# Side-chain replacements in a nanobody against a Streptomyces tetratricopeptide repeat protein

Target, a Streptomyces tetratricopeptide repeat protein (possibly one domain of it): MQASPPARRGLAVGALTARAHGVRRADRVLGADHPDTLDSCNNLAVAYKSAGDLVRAVPLYERTLEDCERVLSPGHPATALVRVNLEQARSTQCFGVYWPSARG

Starting nanobody, numbered sequentially: EVQLLESGGGLVQPGGSLRLSCAASGRTSSIKAMGWFRQAPGKGREFVATIADVGDITYYGDSVKGRFTISRDNSKNTAYLQMNSLRAEDTAVYYCAAGLNYGIRLDRESFYDYWGQGTQVTVSS

This is the structural model for those sequences.
């Protein structure tokens, strides 16, 4: 067996929906504070960012960071990774809202 | 594809030191973390240490924290594991692993996409 998945333009929206459902399932089965649930939240935020949906990505990173700090501690490597991911997403968000100023 | 080549294993006395190296080749710019796992006879694979590309963030298993240090040299695409104060319990095959994903569970085998063949470390008096 080695059927490659079909190539699909716009699959990012469907994949994001599936990942959001995956996060809810992890929360239900493992609990909101389980490290795998936190990893799933981070991965969903990464997917939102990659799709250009910073409106969803940034608040999710912020919530995930708060949860990681509480559950794993501020110094935990996973918490540090989420913090860097959030900083990168915030930098992109600020750049993405830059206004052309030529015509006031 | 990524290929990983481990070196530095061997026989050492308790309290001694060894330095393992893992050289990556191929599409190394895609690597997000490099790490080490180990497997003692009759046991499952145990997380040892990892270093992430982002911020050079390191993570250690509880049994090795304070004794082992992971580092990397990006110019050589190589990760190093300095193992000090070695104990009989550290005897295992050590596997280098590389992950291409952005996840945060770097202590999980499933994070890693590529694995080396392993190098034997034996701590014996």
């Amino acid at each position: 067996m080695q059927a490659s998945p079909p190539a699909r333009r716009g699959l990012a929206v469907g994949a994001l929906t599936a990942r959001a459902h995956g996060v809810r399932r992890a929360d239900r089965v493992l609990g909101a504070d389980h490290p795998d649930t936190l990893d799933s939240c981070n991965n969903l935020a990464v997917a939102y960012k990659s799709a250009g949906d910073l409106v969803r990505a940034v608040p999710l990173y912020e919530r995930t960071l708060e949860d990681c700090e509480r559950v794993l501690s501020p110094g935990h490597p996973a918490t540090a990774l989420v913090r860097v991911n959030l900083e990168q997403a915030r930098s992109t968000q600020c750049f993405g809202v830059y206004w052309p100023s030529a015509r006031g | 594809e990524v290929q990983l080549l481990e070196s530095g294993g061997g026989l050492v006395q308790p309290g001694g030191s060894l330095r393992l190296s893992c050289a990556a080749s191929g599409r190394t710019s895609s690597i997000k973390a490099m790490g080490w796992f180990r497997q003692a006879p009759g046991k499952g694979r145990e997380f040892v240490a990892t270093i992430a590309d982002v911020g050079d963030i390191t993570y250690y298993g509880d049994s090795v924290k304070g004794r082992f240090t992971i580092s990397r040299d990006n110019s050589k695409n190589t990760a190093y594991l300095q193992m000090n104060s070695l104990r009989a319990e550290d005897t295992a095959v050590y596997y280098c692993a590389a992950g291409l994903n952005y996840g945060i569970r770097l202590d999980r085998e499933s994070f890693y996409d590529y694995w080396g063949q392993g190098t034997q470390v034996t701590v014996s008096s």

All structures and binding changes below were predicted computationally, and none was measured experimentally.

## CDR2 and CDR3 at the target helices

Ile57→Thr in the binder's CDR2 was predicted to be unfavorable relative to the starting design, which served as the template. Isoleucine had packed against target Pro77, Ala80 and Leu81, whereas the threonine design could not be placed reliably. A smaller, polar side chain probably suited this nonpolar patch less well.

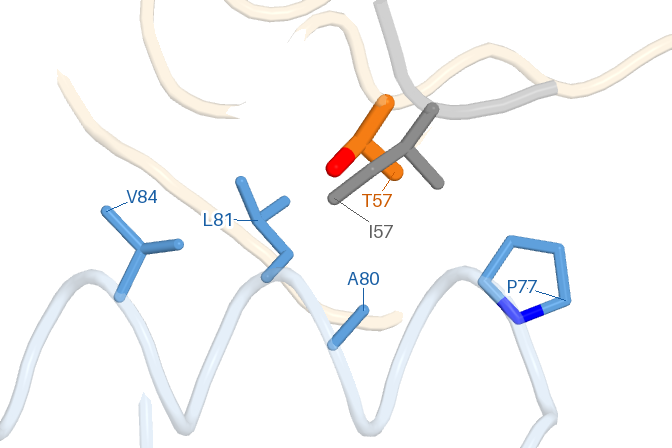
Ile57→Thr beside Pro77, Ala80, Leu81 and Val84, with the old side chain gray, the new one orange and target residues blue. Here and below, any dashes link polar atoms that lie close in one sampled model; some don't hold up in repeat predictions, and the text doesn't count them.

Together, Tyr102→Trp and Gly103→Asp in CDR3 greatly weakened the predicted interaction. Tyr102 had contacted target Val46 and hydrogen-bonded through its backbone to Asn42, while Gly103 grazed Asp39, Asn42, Asn43 and Leu81. No dependable pose emerged. Added bulk or repulsion from target Asp39 could have been responsible, but the replacements were not tested separately.

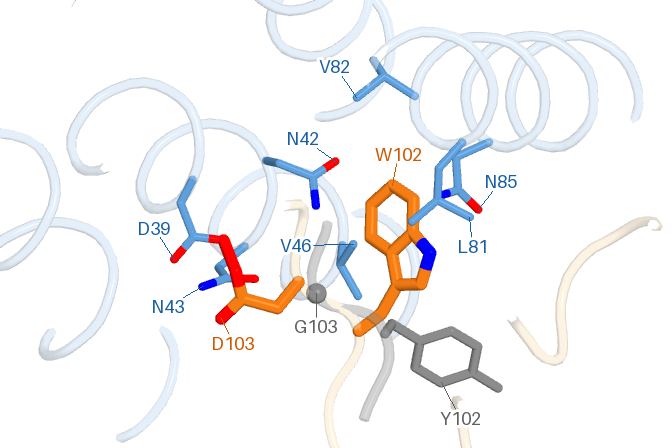
Tyr102→Trp and Gly103→Asp with target Asp39, Asn42, Asn43, Val46 and Leu81.

CDR2 was changed by Ala52→Ser, and predicted binding was impaired. Alanine had lightly touched target Leu81, and the new design's placement was uncertain. A hydroxyl group may have been poorly accommodated beside that hydrocarbon side chain.

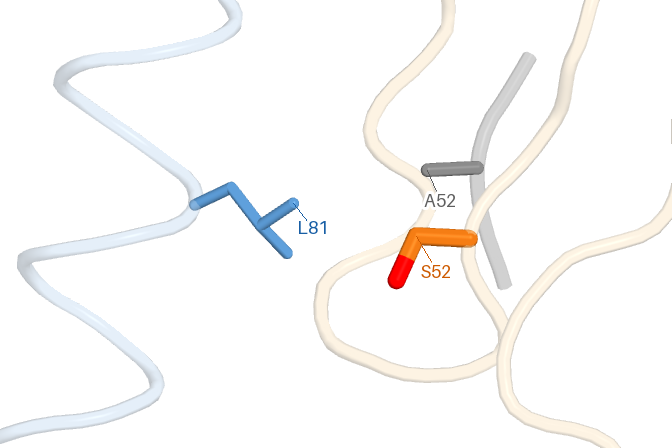
Ala52→Ser beside target Leu81.

With Leu106→Arg in CDR3, modelled binding fell. Leucine had rested on target Leu81, and the arginine design lacked a reliable pose. A long, charged side chain was presumably a poor partner for this hydrophobic residue.

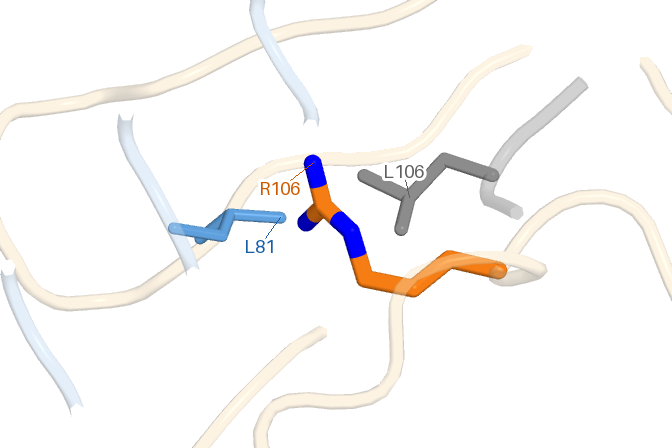
Leu106→Arg beside target Leu81.

Under Arg108→His in CDR3, computed affinity went down. Arginine had formed a salt bridge with target Asp36. The new arrangement was unresolved, but histidine, shorter and mostly uncharged at neutral pH, was unlikely to sustain that pairing.

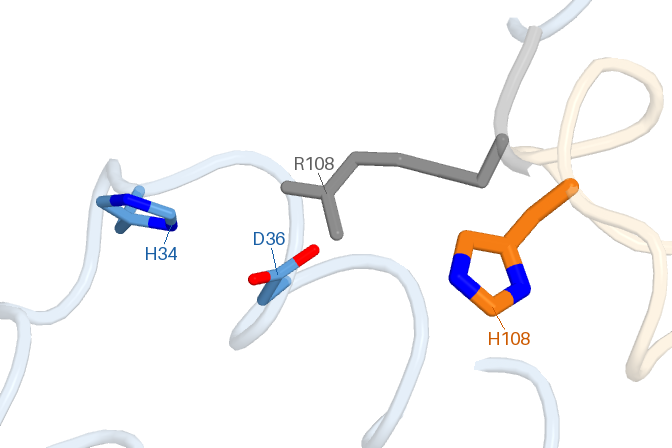
Arg108→His with target His34 and Asp36.

## CDR1 and the CDR2 face

The result of Ala33→Asp in CDR1 was poorer predicted binding. Alanine had made no consistent target contact and the new design could not be positioned with confidence, so contacts did not explain the decline.

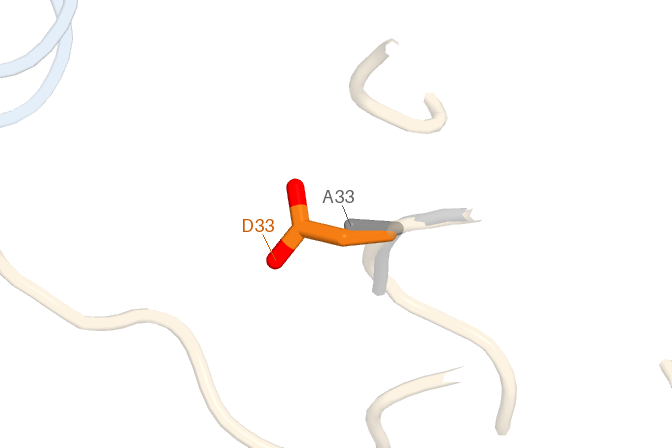
Ala33→Asp overlaid on the template's pose, with no target residue close enough to draw.

Tyr59→Arg in CDR2 was computed to be unfavorable. Tyrosine had lain against target His76 and Pro77, and its replacement left the pose uncertain. Aromatic rings pack well on proline, a fit that flexible arginine may not have reproduced.

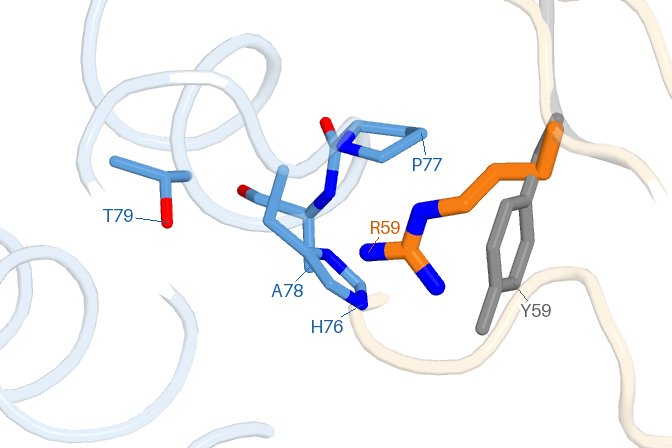
Tyr59→Arg overlaid on the template's pose, near target His76, Pro77, Ala78 and Thr79.

Ile57→Leu weakened the modelled interaction. No trustworthy pose showed whether leucine preserved isoleucine's packing on target Pro77, Ala80 and Leu81. Taken with the threonine result, this suggested that the patch favored both the nonpolar character and the particular shape of isoleucine.

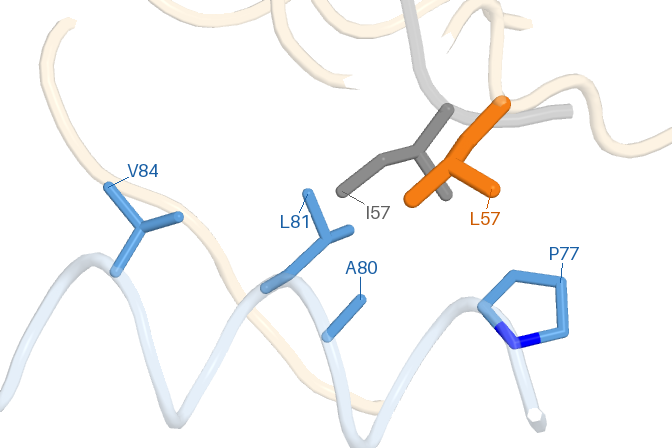
Ile57→Leu with target Pro77, Ala80, Leu81 and Val84.

## CDR3 along target Pro35 to Val46, with a CDR2 neighbor

The binder received Val54→Ala in CDR2 and Tyr102→Arg in CDR3, and predicted binding was enhanced. Like valine, Ala54 packed on target Val84. Arg102 kept tyrosine's backbone hydrogen bond to target Asn42 and its contact with Val46. These unchanged contacts did not account for the gain, and neither replacement could be credited alone. This design became the template.

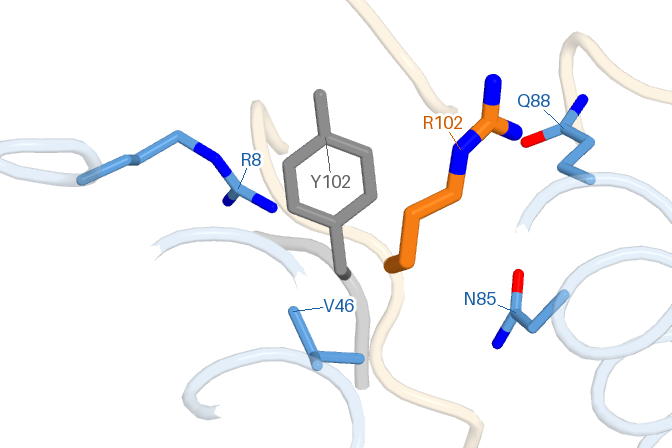
Tyr102→Arg with target Arg8, Val46, Asn85 and Gln88.

With Asn101→Leu in CDR3, computed binding dropped. Neither residue touched the target consistently, but neighboring Arg102 lost its packing on target Val46. The effect may therefore have been indirect, through the loop's conformation. Asn101 was retained.

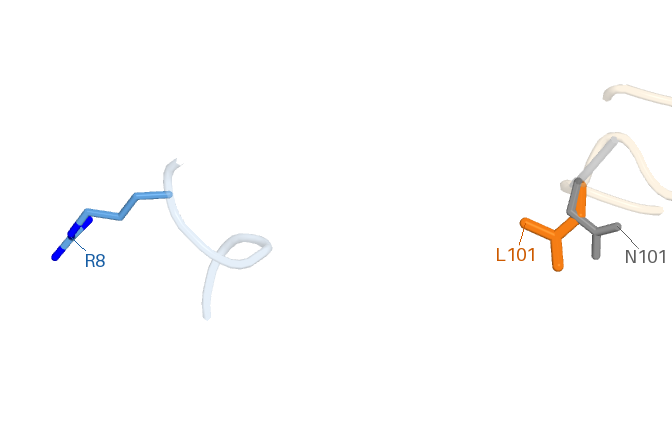
Asn101→Leu near target Arg8.

Under Arg105→Leu in CDR3, predicted affinity went up, and the replacement was carried forward. Arginine had formed a salt bridge with target Asp36 and packed on Asp39. Leucine gave up the bridge but packed on both Pro35 and Asp39. Exposed salt bridges often contribute little because water competes for the charges, so nonpolar packing may have been worth more here.

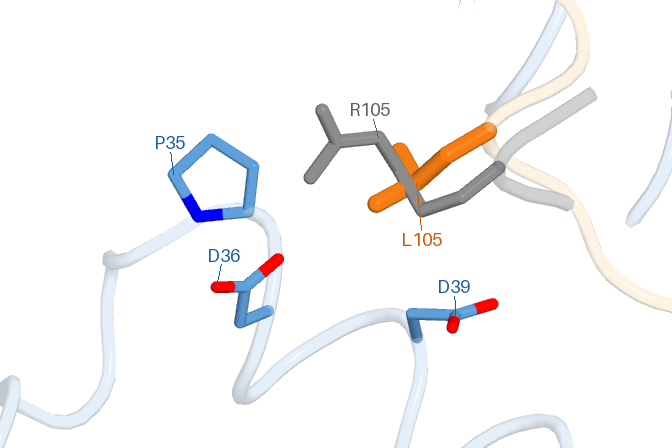
Arg105→Leu with target Pro35, Asp36 and Asp39.

For Arg102→Ser, the outcome was improved predicted binding, and the design became the template. Serine preserved the backbone hydrogen bond to target Asn42 and the contact with Val46. A large side chain thus appeared unnecessary here, although these shared contacts left the gain unexplained.

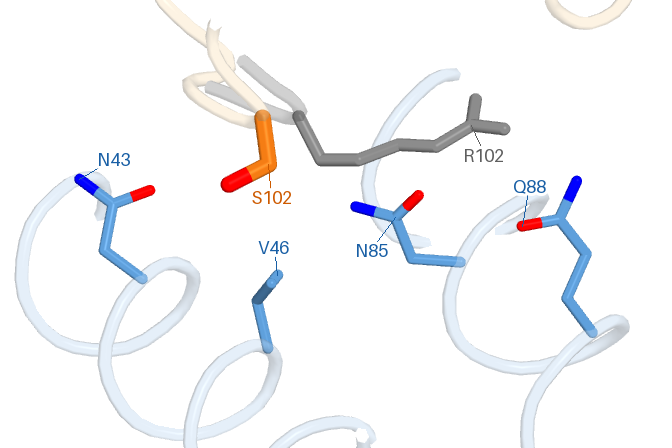
Arg102→Ser with target Asn43, Val46, Asn85 and Gln88.

Leu105→Ile was favorable in the prediction and was also adopted. In the template, leucine had contacted target Pro35, Asp36 and Asp39, whereas isoleucine packed only on Asp39. Elsewhere, binder Gly103 gained a backbone hydrogen bond to target Asn43, and binder Ala52 settled against Leu81. Binder Ser102 lost its backbone bond to Asn42, and Leu106 eased away from Leu81. Isoleucine branches next to the backbone and restricts its conformation, so the benefit may have come from reseating the loop.

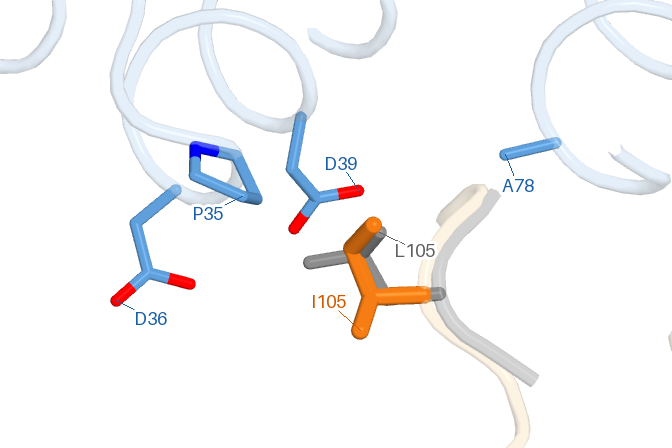
Leu105→Ile with target Pro35, Asp36, Asp39 and Ala78.

## Around target Leu81 and Val84

Gly55→Arg in CDR2 markedly weakened the predicted interaction. Glycine had only brushed target Val84, whereas arginine packed on it and formed a salt bridge with Glu87. However, the binder lost the contacts of Ala52 with Leu81 and Ile57 with Val84, along with a hydrogen bond from Ser102 to Asn43. Ser102's backbone bond to Asn42 and Leu106's packing on Leu81 returned. The large side chain seemingly shifted the binder at a cost the salt bridge did not repay, and Gly55 was kept.

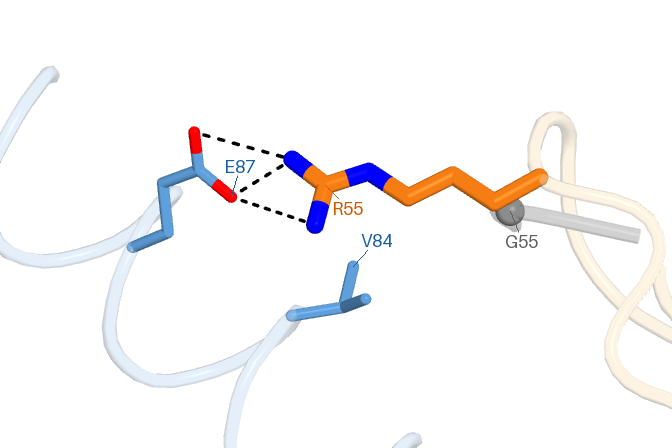
Gly55→Arg with target Val84 and Glu87, the earlier binder overlaid on the new pose.

CDR3 was shortened at one side chain by Ile104→Val, and modelled binding was severely impaired. Valine retained the backbone hydrogen bond to target Asp39 and the packing on Asp39, Asn42, Ala78, Leu81 and Val82. Yet binder Ala52 lost Leu81, Ile57 lost Val84, and Gly103 lost its bond to Asn43. In exchange, Ser102 regained its backbone bond to Asn42, Ile105 reached Pro35, and Leu106 packed on Leu81. With one carbon fewer, valine probably underfilled the pocket and altered how the binder sat.

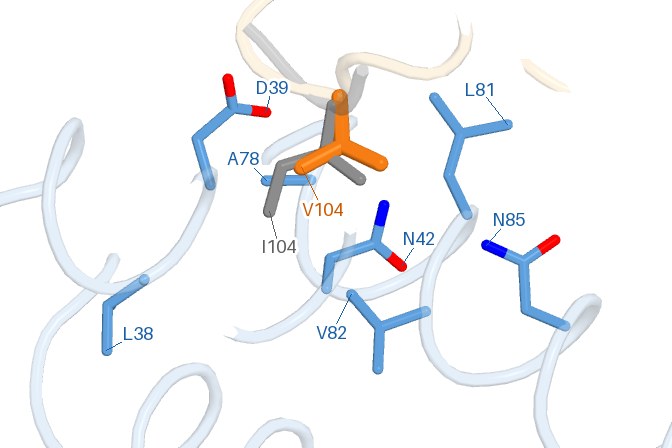
Ile104→Val among target Leu38, Asp39, Asn42, Ala78, Leu81, Val82 and Asn85.

With Leu106→Phe in CDR3, predicted binding fell sharply. Leucine made only glancing contact with target Leu81 in the template, and the phenylalanine design had no reliable placement. Since arginine had also fared worse, room for a larger side chain may have been limited.

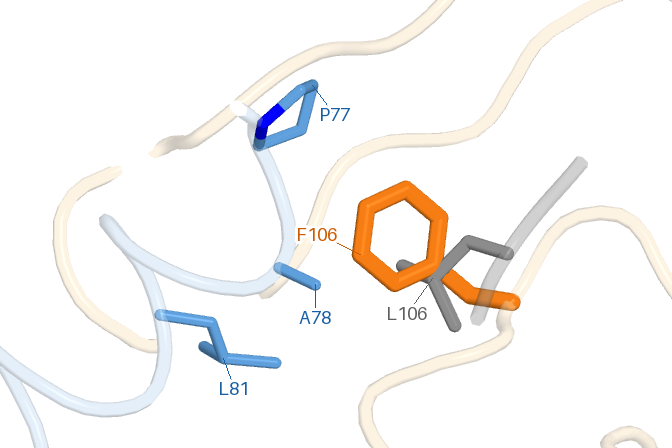
Leu106→Phe with target Pro77, Ala78 and Leu81.

## What the target favors

The best design carried Val54→Ala, Tyr102→Ser and Arg105→Ile. Its interface was modelled with confidence, and its predicted binding was far better than that of the starting design.

Final sequence: EVQLLESGGGLVQPGGSLRLSCAASGRTSSIKAMGWFRQAPGKGREFVATIADAGDITYYGDSVKGRFTISRDNSKNTAYLQMNSLRAEDTAVYYCAAGLNSGIILDRESFYDYWGQGTQVTVSS

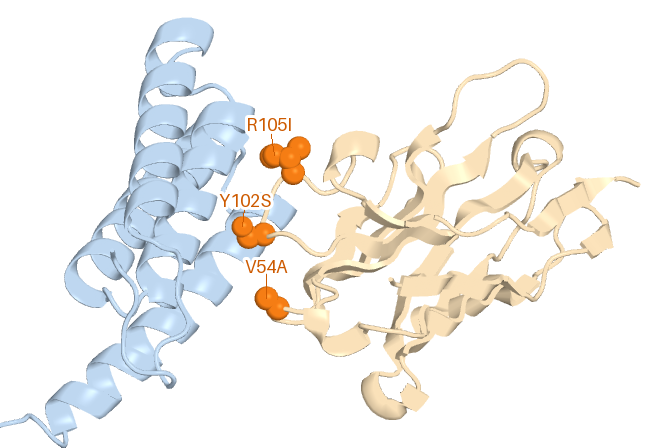
The final complex, with the target pale blue, the binder pale orange and side chains that differ from the start as orange spheres.

The predictions favored closely fitted nonpolar side chains around target Leu81. Binder Ile104 occupied the pocket lined by Asp39, Asn42, Ala78, Leu81 and Val82, while Ile57 covered Pro77, Ala80, Leu81 and Val84. Both positions preferred isoleucine even to similar residues. Small Ala52 against Leu81 and aromatic Tyr59 against Pro77 completed this surface.

On the polar side, the preferred binder hydrogen-bonded to target Asn43 through Ser102 and the Gly103 backbone, and to Asp39 through the Ile104 backbone. Position 102 did best with a small residue and position 105 with isoleucine. The salt bridge worth keeping joined binder Arg108 to target Asp36.

The predictions argued against polar or charged replacements at binder positions 33, 52, 57 and 59, larger residues at 55 and 106, leucine at 101, and the combination of Trp102 with Asp103. Overall, they favored side chains that fitted without displacing neighboring contacts, even at the expense of an extra salt bridge.